# Exploring a nanobody interface, one mutation at a time

The target is a bacterial protein annotated as "N-terminal of MaoC-like dehydratase domain-containing protein".

Target sequence: MKAMPPLEEITALAGHQFPGGRYKIEHWENYLLTGCTGGEVLPNNMVHPVAMFHVPIRGANTSIAEMFELGQAESDLSIIPEYYDWEMFEPLIEEVTYDITGKIVTAERRQNDLGQTYDWLQFCFEMRTPDNTLSARVTMAWQFTRNLL

Starting nanobody: QVQLVESGGGLVQAGGSLRLSCAASGFTVSDYAIGWYRQAPGKQRELVAAISPERIRYYGDSVKGRFTISRGNAKNTVYLQMNSLSVEDTAVYYCARSDNPDYNLFYEELYNYWGQGTQVTVSS

Backbone model:
């Protein structure tokens, strides 16, 4: 049985910055993503908002697996997505190279209604145009369950 | 019959806050994209905020950071919380529904049903 991570290691994650990076959504990618939704390609080279599900994470040069590892997940099945908050401030446009940042905003140890311990991690990723205009932000909160008993 | 009824408008001082409500009848708000638009005298109607069925939230550039759209499924109502209001926020605010949740909700032409509007006036 795996010991619960020390609380200090979890709370120290608050403020952790991912490497960040740049991401260009190419026409072929938008075409395929849009087709997977069953929709039509949007006018004016606009990217379908479904891109918000993967682009911020990949563009920040991280991955779901690395995010699991940072929170010391016991397994892939030990993570419970609590919520996602997707915010669009401008349309995403094909062939624009976005500057992507990401960080852990909050990291806390909590208990659910059954008295089970979990670590609550909140991630935030932002996409900006080269002129530093905020185009989109995704905030997600995950529960890292701790199965000690 | 699809209806959208806005409420909560009124007079407010600059720096103040106001909460608009869009009560829907004839459909379930969580099944459709719902948007707030505004039109000031002599200006074109502009997007304020929108929320998709998947809860992707869209904001006009002039209101980001100050306004928040949300959805109350129990009351079949969409809300617009407006904070840090200024004179430039004075307008008639309209609630609208789009039948196409897969489109980018910045486009006004995607909205098929519109409410009558509620006046918001911000005094200096």
């Amino acid at each position: 049985m795996k010991a619960m991570p020390p609380l200090e290691e979890i709370t120290a994650l608050a403020g952790h910055q991912f490497p960040g990076g740049r991401y260009k959504i190419e026409h072929w990618e938008n075409y395929l993503l849009t087709g997977c939704t069953g929709g039509e390609v949007l006018p004016n080279n606009m990217v379908h908002p479904v891109a918000m599900f993967h682009v911020p994470i990949r563009g920040a040069n991280t991955s779901i697996a690395e995010m699991f590892e940072l929170g010391q997940a016991e397994s892939d099945l030990s993570i419970i997505p609590e919520y996602y908050d997707w915010e669009m401030f401008e349309p995403l446009i094909e062939e624009v190279t976005y500057d992507i940042t990401g960080k852990i905003v909050t990291a806390e140890r909590r208990q659910n209604d059954l008295g089970q311990t979990y670590d609550w991690l909140q991630f935030c990723f932002e996409m900006r145009t080269p002129d530093n205009t905020l185009s989109a932000r995704v905030t997600m909160a995950w529960q890292f369950t701790r199965n000690l008993l | 019959q699809v209806q959208l009824v806005e409420s909560g408008g009124g007079l407010v001082q600059a720096g103040g806050s106001l909460r608009l409500s869009c009560a829907a009848s004839g459909f379930t708000v969580s099944d459709y994209a719902i948007g707030w638009y505004r039109q000031a005298p002599g200006k074109q109607r502009e997007l304020v905020a929108a929320i998709s069925p998947e809860r992707i939230r869209y904001y006009g550039d002039s209101v980001k950071g100050r306004f928040t759209i949300s959805r109350g499924n129990a009351k079949n109502t969409v809300y617009l919380q407006m904070n840090s209001l200024s004179v430039e926020d004075t307008a008639v605010y309209y609630c609208a529904r789009s039948d196409n949740p897969d489109y980018n909700l910045f486009y006004e032409e995607l909205y098929n049903y519109w409410g009558q509007g509620t006046q918001v006036t911000v005094s200096s």

All structures and binding effects here are computed predictions that only experiments could confirm.

## 1. R57K

Problem: The binder's Arg57, in CDR2, forms salt bridges with target Asp85 and Glu87 and backbone hydrogen bonds with Trp86 and Met88. What does lysine do here?

Solution: Predicted binding is essentially unchanged, and the starting design remains the current lead. Lysine keeps the backbone bonds and the Asp85 bridge while merely touching Glu87, suggesting that the second bridge is dispensable.

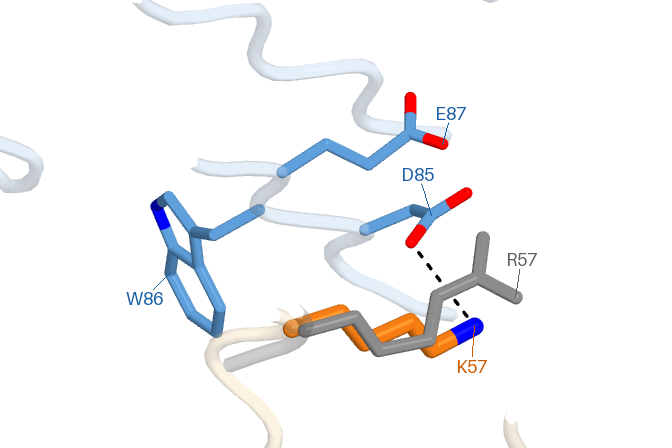
R57K beside target Asp85, Trp86 and Glu87, with the old side chain gray, the new one orange and target residues blue. In every panel, a dashed line is a polar contact in that particular model; a bond that most other predictions lack is treated as absent in the text.

## 2. F106Y

Problem: Phe106, in the binder's CDR3, rests against target Met88, Phe89, Glu90 and Pro91. What happens when its ring gains a hydroxyl?

Solution: Predicted affinity decreases sharply, so Phe106 stays. No reliable binding arrangement emerges, perhaps because burying a polar group in this largely nonpolar patch is costly.

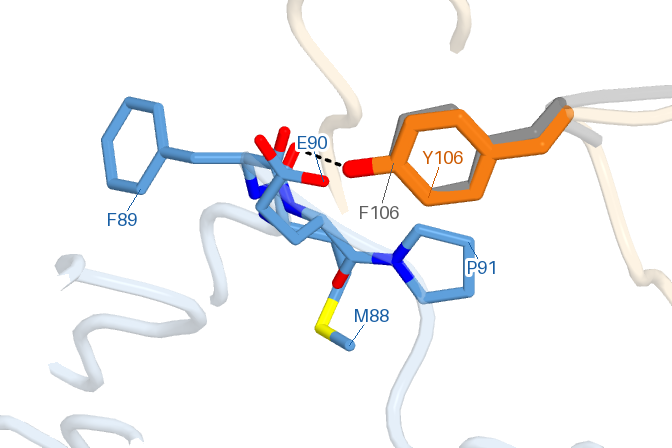
F106Y with target Met88, Phe89, Glu90 and Pro91.

## 3. Y58K

Problem: The binder's Tyr58, in CDR2, lies against target Met88. How does lysine compare?

Solution: The candidate scores far below the current lead and is dropped. Its placement is uncertain, but a flexible, charged chain plausibly suits methionine less than an aromatic ring does.

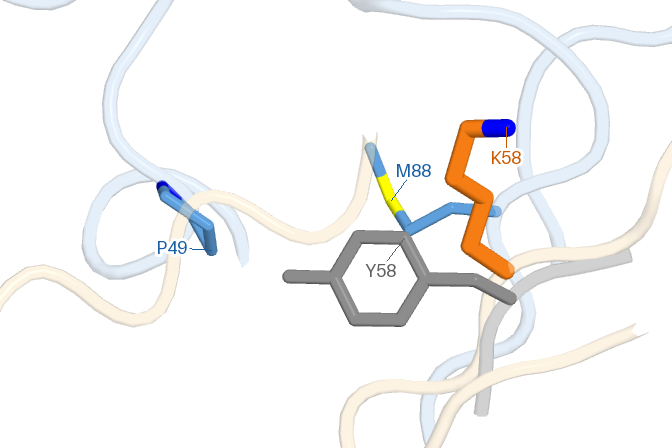
Y58K near target Pro49 and Met88.

## 4. Y103G

Problem: Tyr103, in the binder's CDR3, leans on Leu42 in a target loop. What if its side chain is removed?

Solution: The mutation is predicted to strengthen binding, and this candidate becomes the current lead. Glycine only grazes Leu42, so direct contact does not explain the gain. Extra backbone freedom may help CDR3 settle.

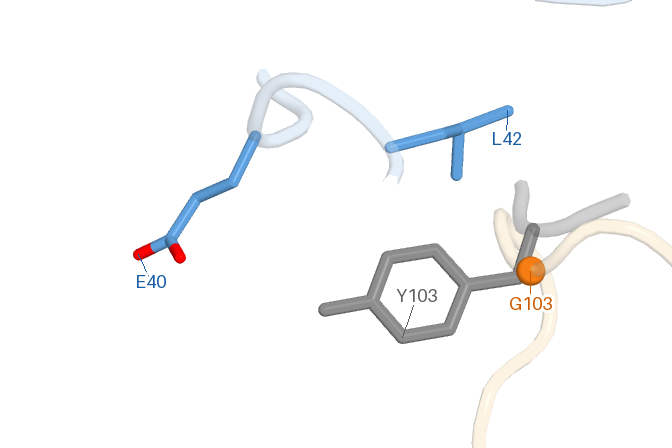
Y103G near target Glu40 and Leu42.

## 5. G103S

Problem: The binder's Gly103 now just brushes target Leu42. How does serine fare there?

Solution: Predicted binding is reduced, and Gly103 is kept. Serine makes similarly faint contact. Since glycine beats both a large and a small side chain, backbone shape may be what matters.

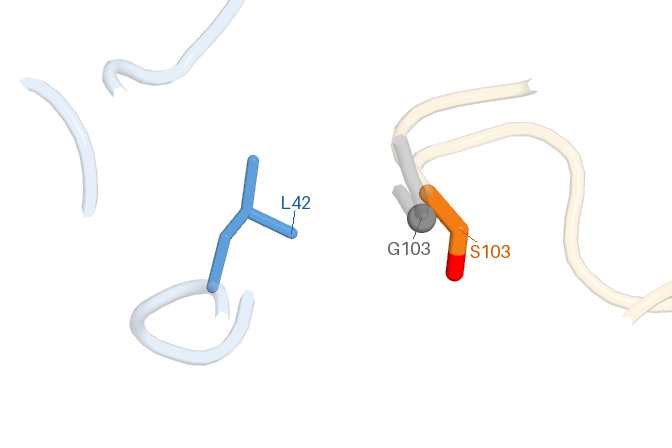
G103S beside target Leu42.

## 6. F106I

Problem: In the current lead, Phe106 contacts target Met88, Glu90 and Pro91. What does nonpolar, branched isoleucine do in its place?

Solution: The modelled interaction gets much weaker, so the mutation is discarded. There is no dependable structure to inspect, but hydrophobicity alone seems insufficient without the broad, flat ring.

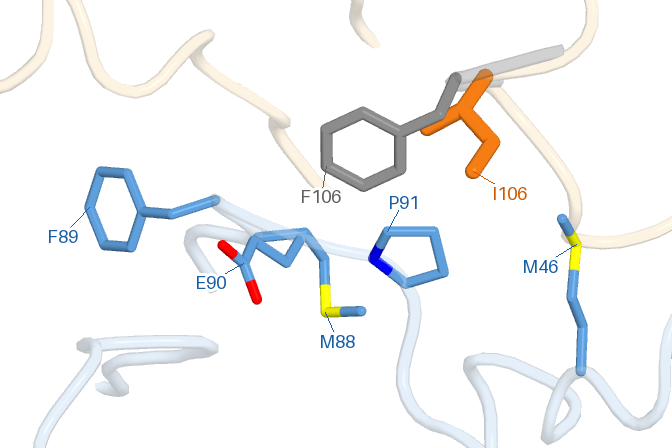
F106I laid onto the earlier design's pose, with target Met46 and Met88 through Pro91.

## 7. N104F

Problem: The binder's Asn104, in CDR3, makes only glancing contact with target Leu42 and Met46. How does phenylalanine fare beside these nonpolar residues?

Solution: Predicted affinity falls steeply, and Asn104 remains. The candidate cannot be placed with confidence; the ring may be too bulky for this part of the loop.

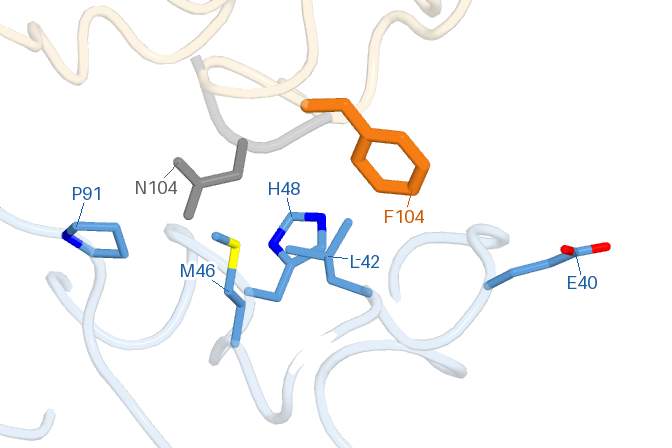
N104F among target Glu40, Leu42, Met46, His48 and Pro91.

## 8. Y107R

Problem: Tyr107, in the binder's CDR3, sits against target Pro43. What is the effect of arginine?

Solution: It is predicted to weaken binding greatly and is set aside. The bound geometry is unclear, though a charged group is probably a poor partner for proline's nonpolar ring.

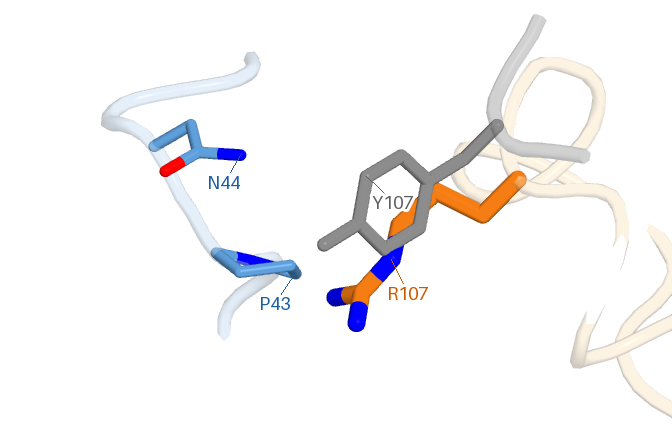
Y107R beside target Pro43 and Asn44.

## 9. I56M

Problem: The binder's Ile56, in CDR2, nestles among target Pro49, Trp86 and Met88. How does the longer methionine compare?

Solution: This candidate scores far below the current lead, which keeps Ile56. No trustworthy complex results. Isoleucine's compact, branched shape may fit this hydrophobic patch better than a flexible chain.

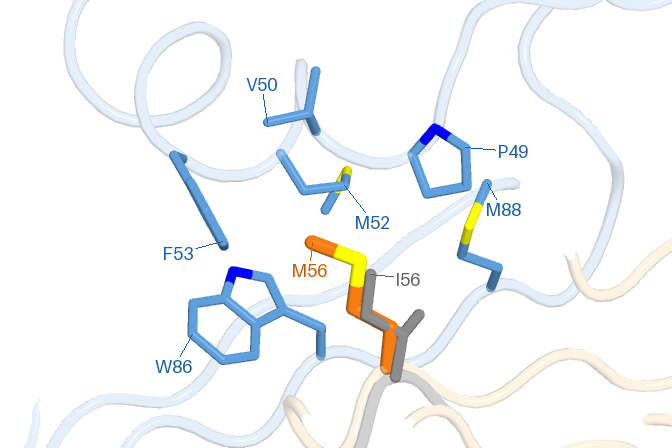
I56M with target residues including Pro49, Phe53, Trp86 and Met88.

## 10. R57M

Problem: The current lead's Arg57 pairs with target Asp85, while its backbone bonds to Trp86 and Met88. What happens with uncharged methionine?

Solution: Predicted binding is greatly reduced, so Arg57 stays. The candidate's position is unresolved, but methionine cannot form the salt bridge, which likely contributes.

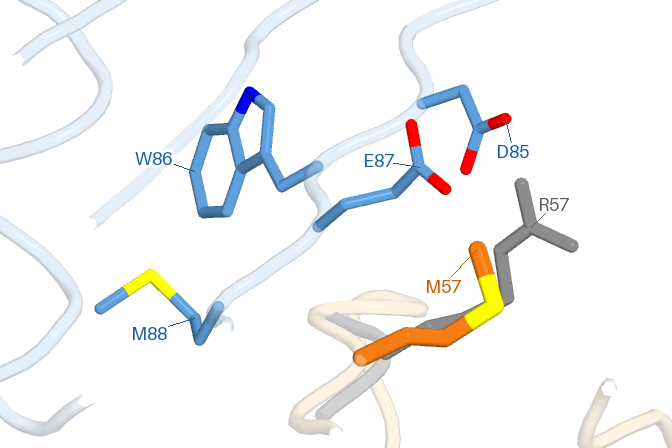
R57M along target Asp85, Trp86, Glu87 and Met88.

## 11. N104I

Problem: The binder's Asn104 still skims target Leu42 and Met46. What about isoleucine, a smaller hydrophobe than phenylalanine?

Solution: The modelled interaction gets far weaker, and the mutation is dropped. Again no convincing arrangement appears. Both replacements suggest that the loop prefers asparagine's size, polarity or backbone geometry, although its sparse contacts cannot say which.

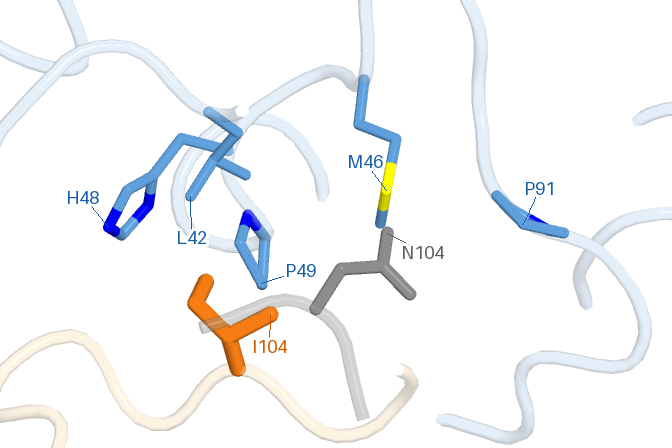
N104I near target Leu42, Met46, His48, Pro49 and Pro91.

## 12. Y59F

Problem: Tyr59, in the binder's CDR2, shares a backbone hydrogen bond with target Met88. What does removing its hydroxyl do?

Solution: Predicted affinity increases, making Y59F/Y103G the current lead. Phe59 keeps the backbone bond and now rests against target Phe89, which probably favors a fully nonpolar neighbor.

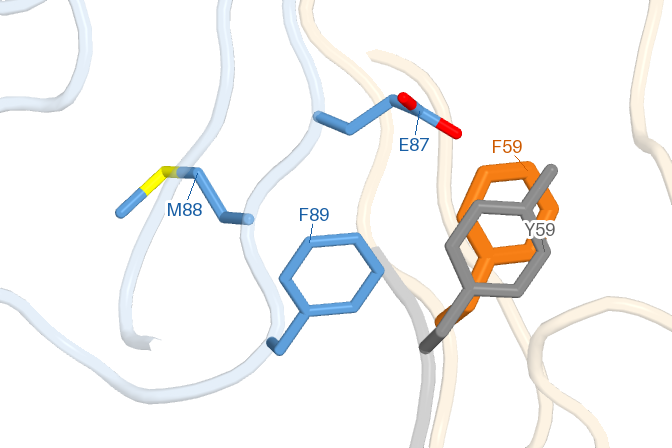
Y59F beside target Glu87, Met88 and Phe89.

## 13. Y107L

Problem: The binder's Tyr107 now touches target Pro43, Asn44 and Met46, with a hydrogen bond to Asn44. How does leucine compare?

Solution: Predicted binding is improved, and Y107L joins the current lead. Leucine gives up Asn44 but retains Pro43 and Met46. Alongside the arginine result, this suggests that nonpolar fit matters more here than hydrogen bonding.

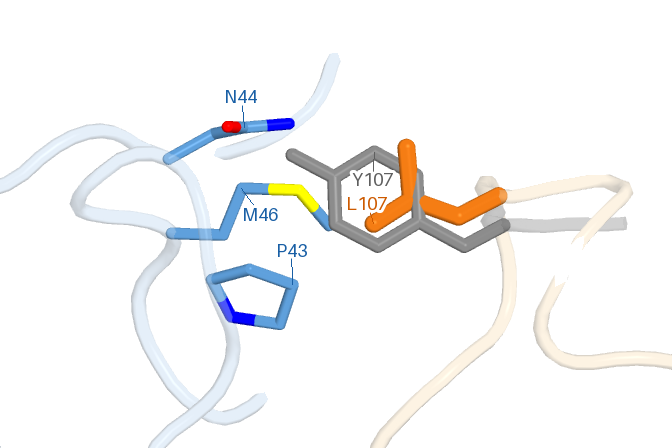
Y107L with target Pro43, Asn44 and Met46.

## 14. R57K

Problem: The binder's Arg57 still engages target Asp85, Trp86 and Met88. What does lysine do in this updated background?

Solution: The candidate scores far below the current lead, so arginine is retained. Lysine preserves the salt bridge and backbone bonds, leaving the drop unexplained locally.

Elsewhere, binder Glu54 loses target Val50 and Phe53, and binder Tyr58 shifts from target Phe89 to Met88. Binder Asp102 gains a backbone hydrogen bond to target His48, and binder Phe106 reaches target Phe89. This rearrangement may be why a previously neutral mutation is now costly.

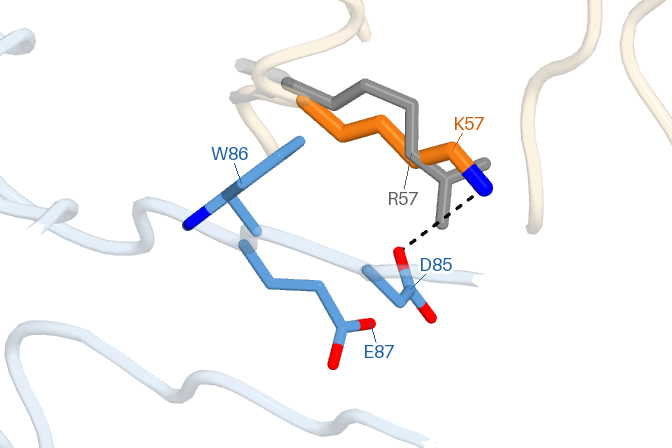
R57K with target Asp85, Trp86 and Glu87.

## 15. F106L

Problem: The binder's Phe106 now lies against target Met46, Met88, Glu90 and Pro91. How does leucine fare here?

Solution: Predicted affinity decreases greatly, and Phe106 stays. Leucine keeps these contacts except Glu90, while binder Glu54 loses target Val50 and binder Tyr58 gains target Met88. The smaller side chain probably fills the site less completely.

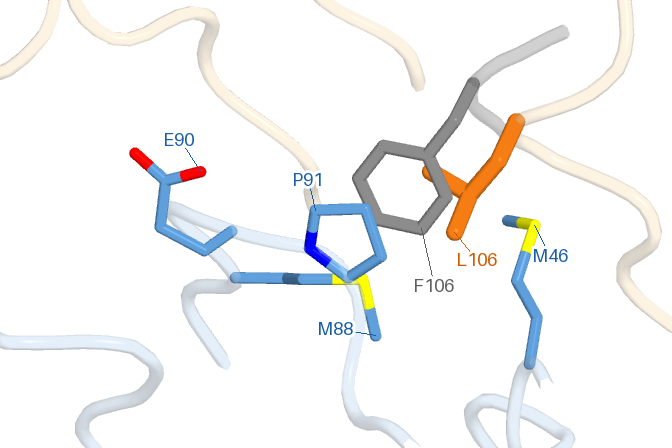
F106L among target Met46, Met88, Glu90 and Pro91.

## What this target wants from a binder

The best design carries Y59F/Y103G/Y107L, and its predicted binding is far stronger than the starting nanobody's.

Final sequence: QVQLVESGGGLVQAGGSLRLSCAASGFTVSDYAIGWYRQAPGKQRELVAAISPERIRYFGDSVKGRFTISRGNAKNTVYLQMNSLSVEDTAVYYCARSDNPDGNLFLEELYNYWGQGTQVTVSS

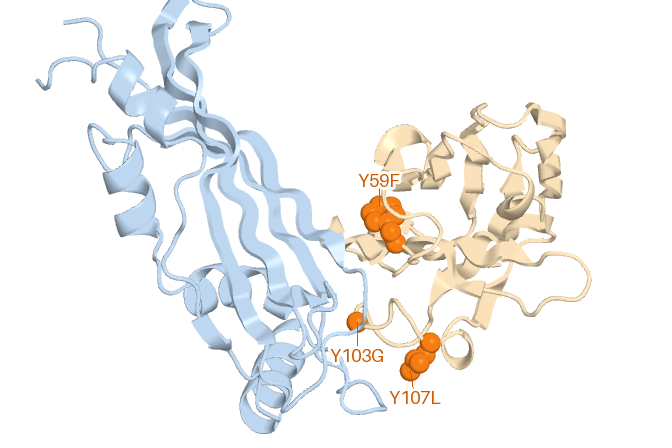
The whole final complex, with the target pale blue, the binder pale orange and the Y59F/Y103G/Y107L changes as orange spheres.

The predictions favor a CDR2 that bonds backbone to backbone with the target strand at Trp86 and Met88. On the binder, they favor branched Ile56 against the hydrophobic patch, Arg57 opposite target Asp85, and aromatic Tyr58 and Phe59 beside target Phe89.

In CDR3, they favor phenylalanine at 106, against target Met46, Met88, Glu90 and Pro91, and leucine at 107, against target Pro43 and Met46. Binder Gly103 and Asn104 are preferred despite little direct contact, possibly for loop shape.

The predictions argue against positive charge at binder positions 58 and 107, large hydrophobes at 104, and even conservative replacements for Ile56, Arg57 or Phe106. A swap that looks harmless in one design needs checking again once other positions change.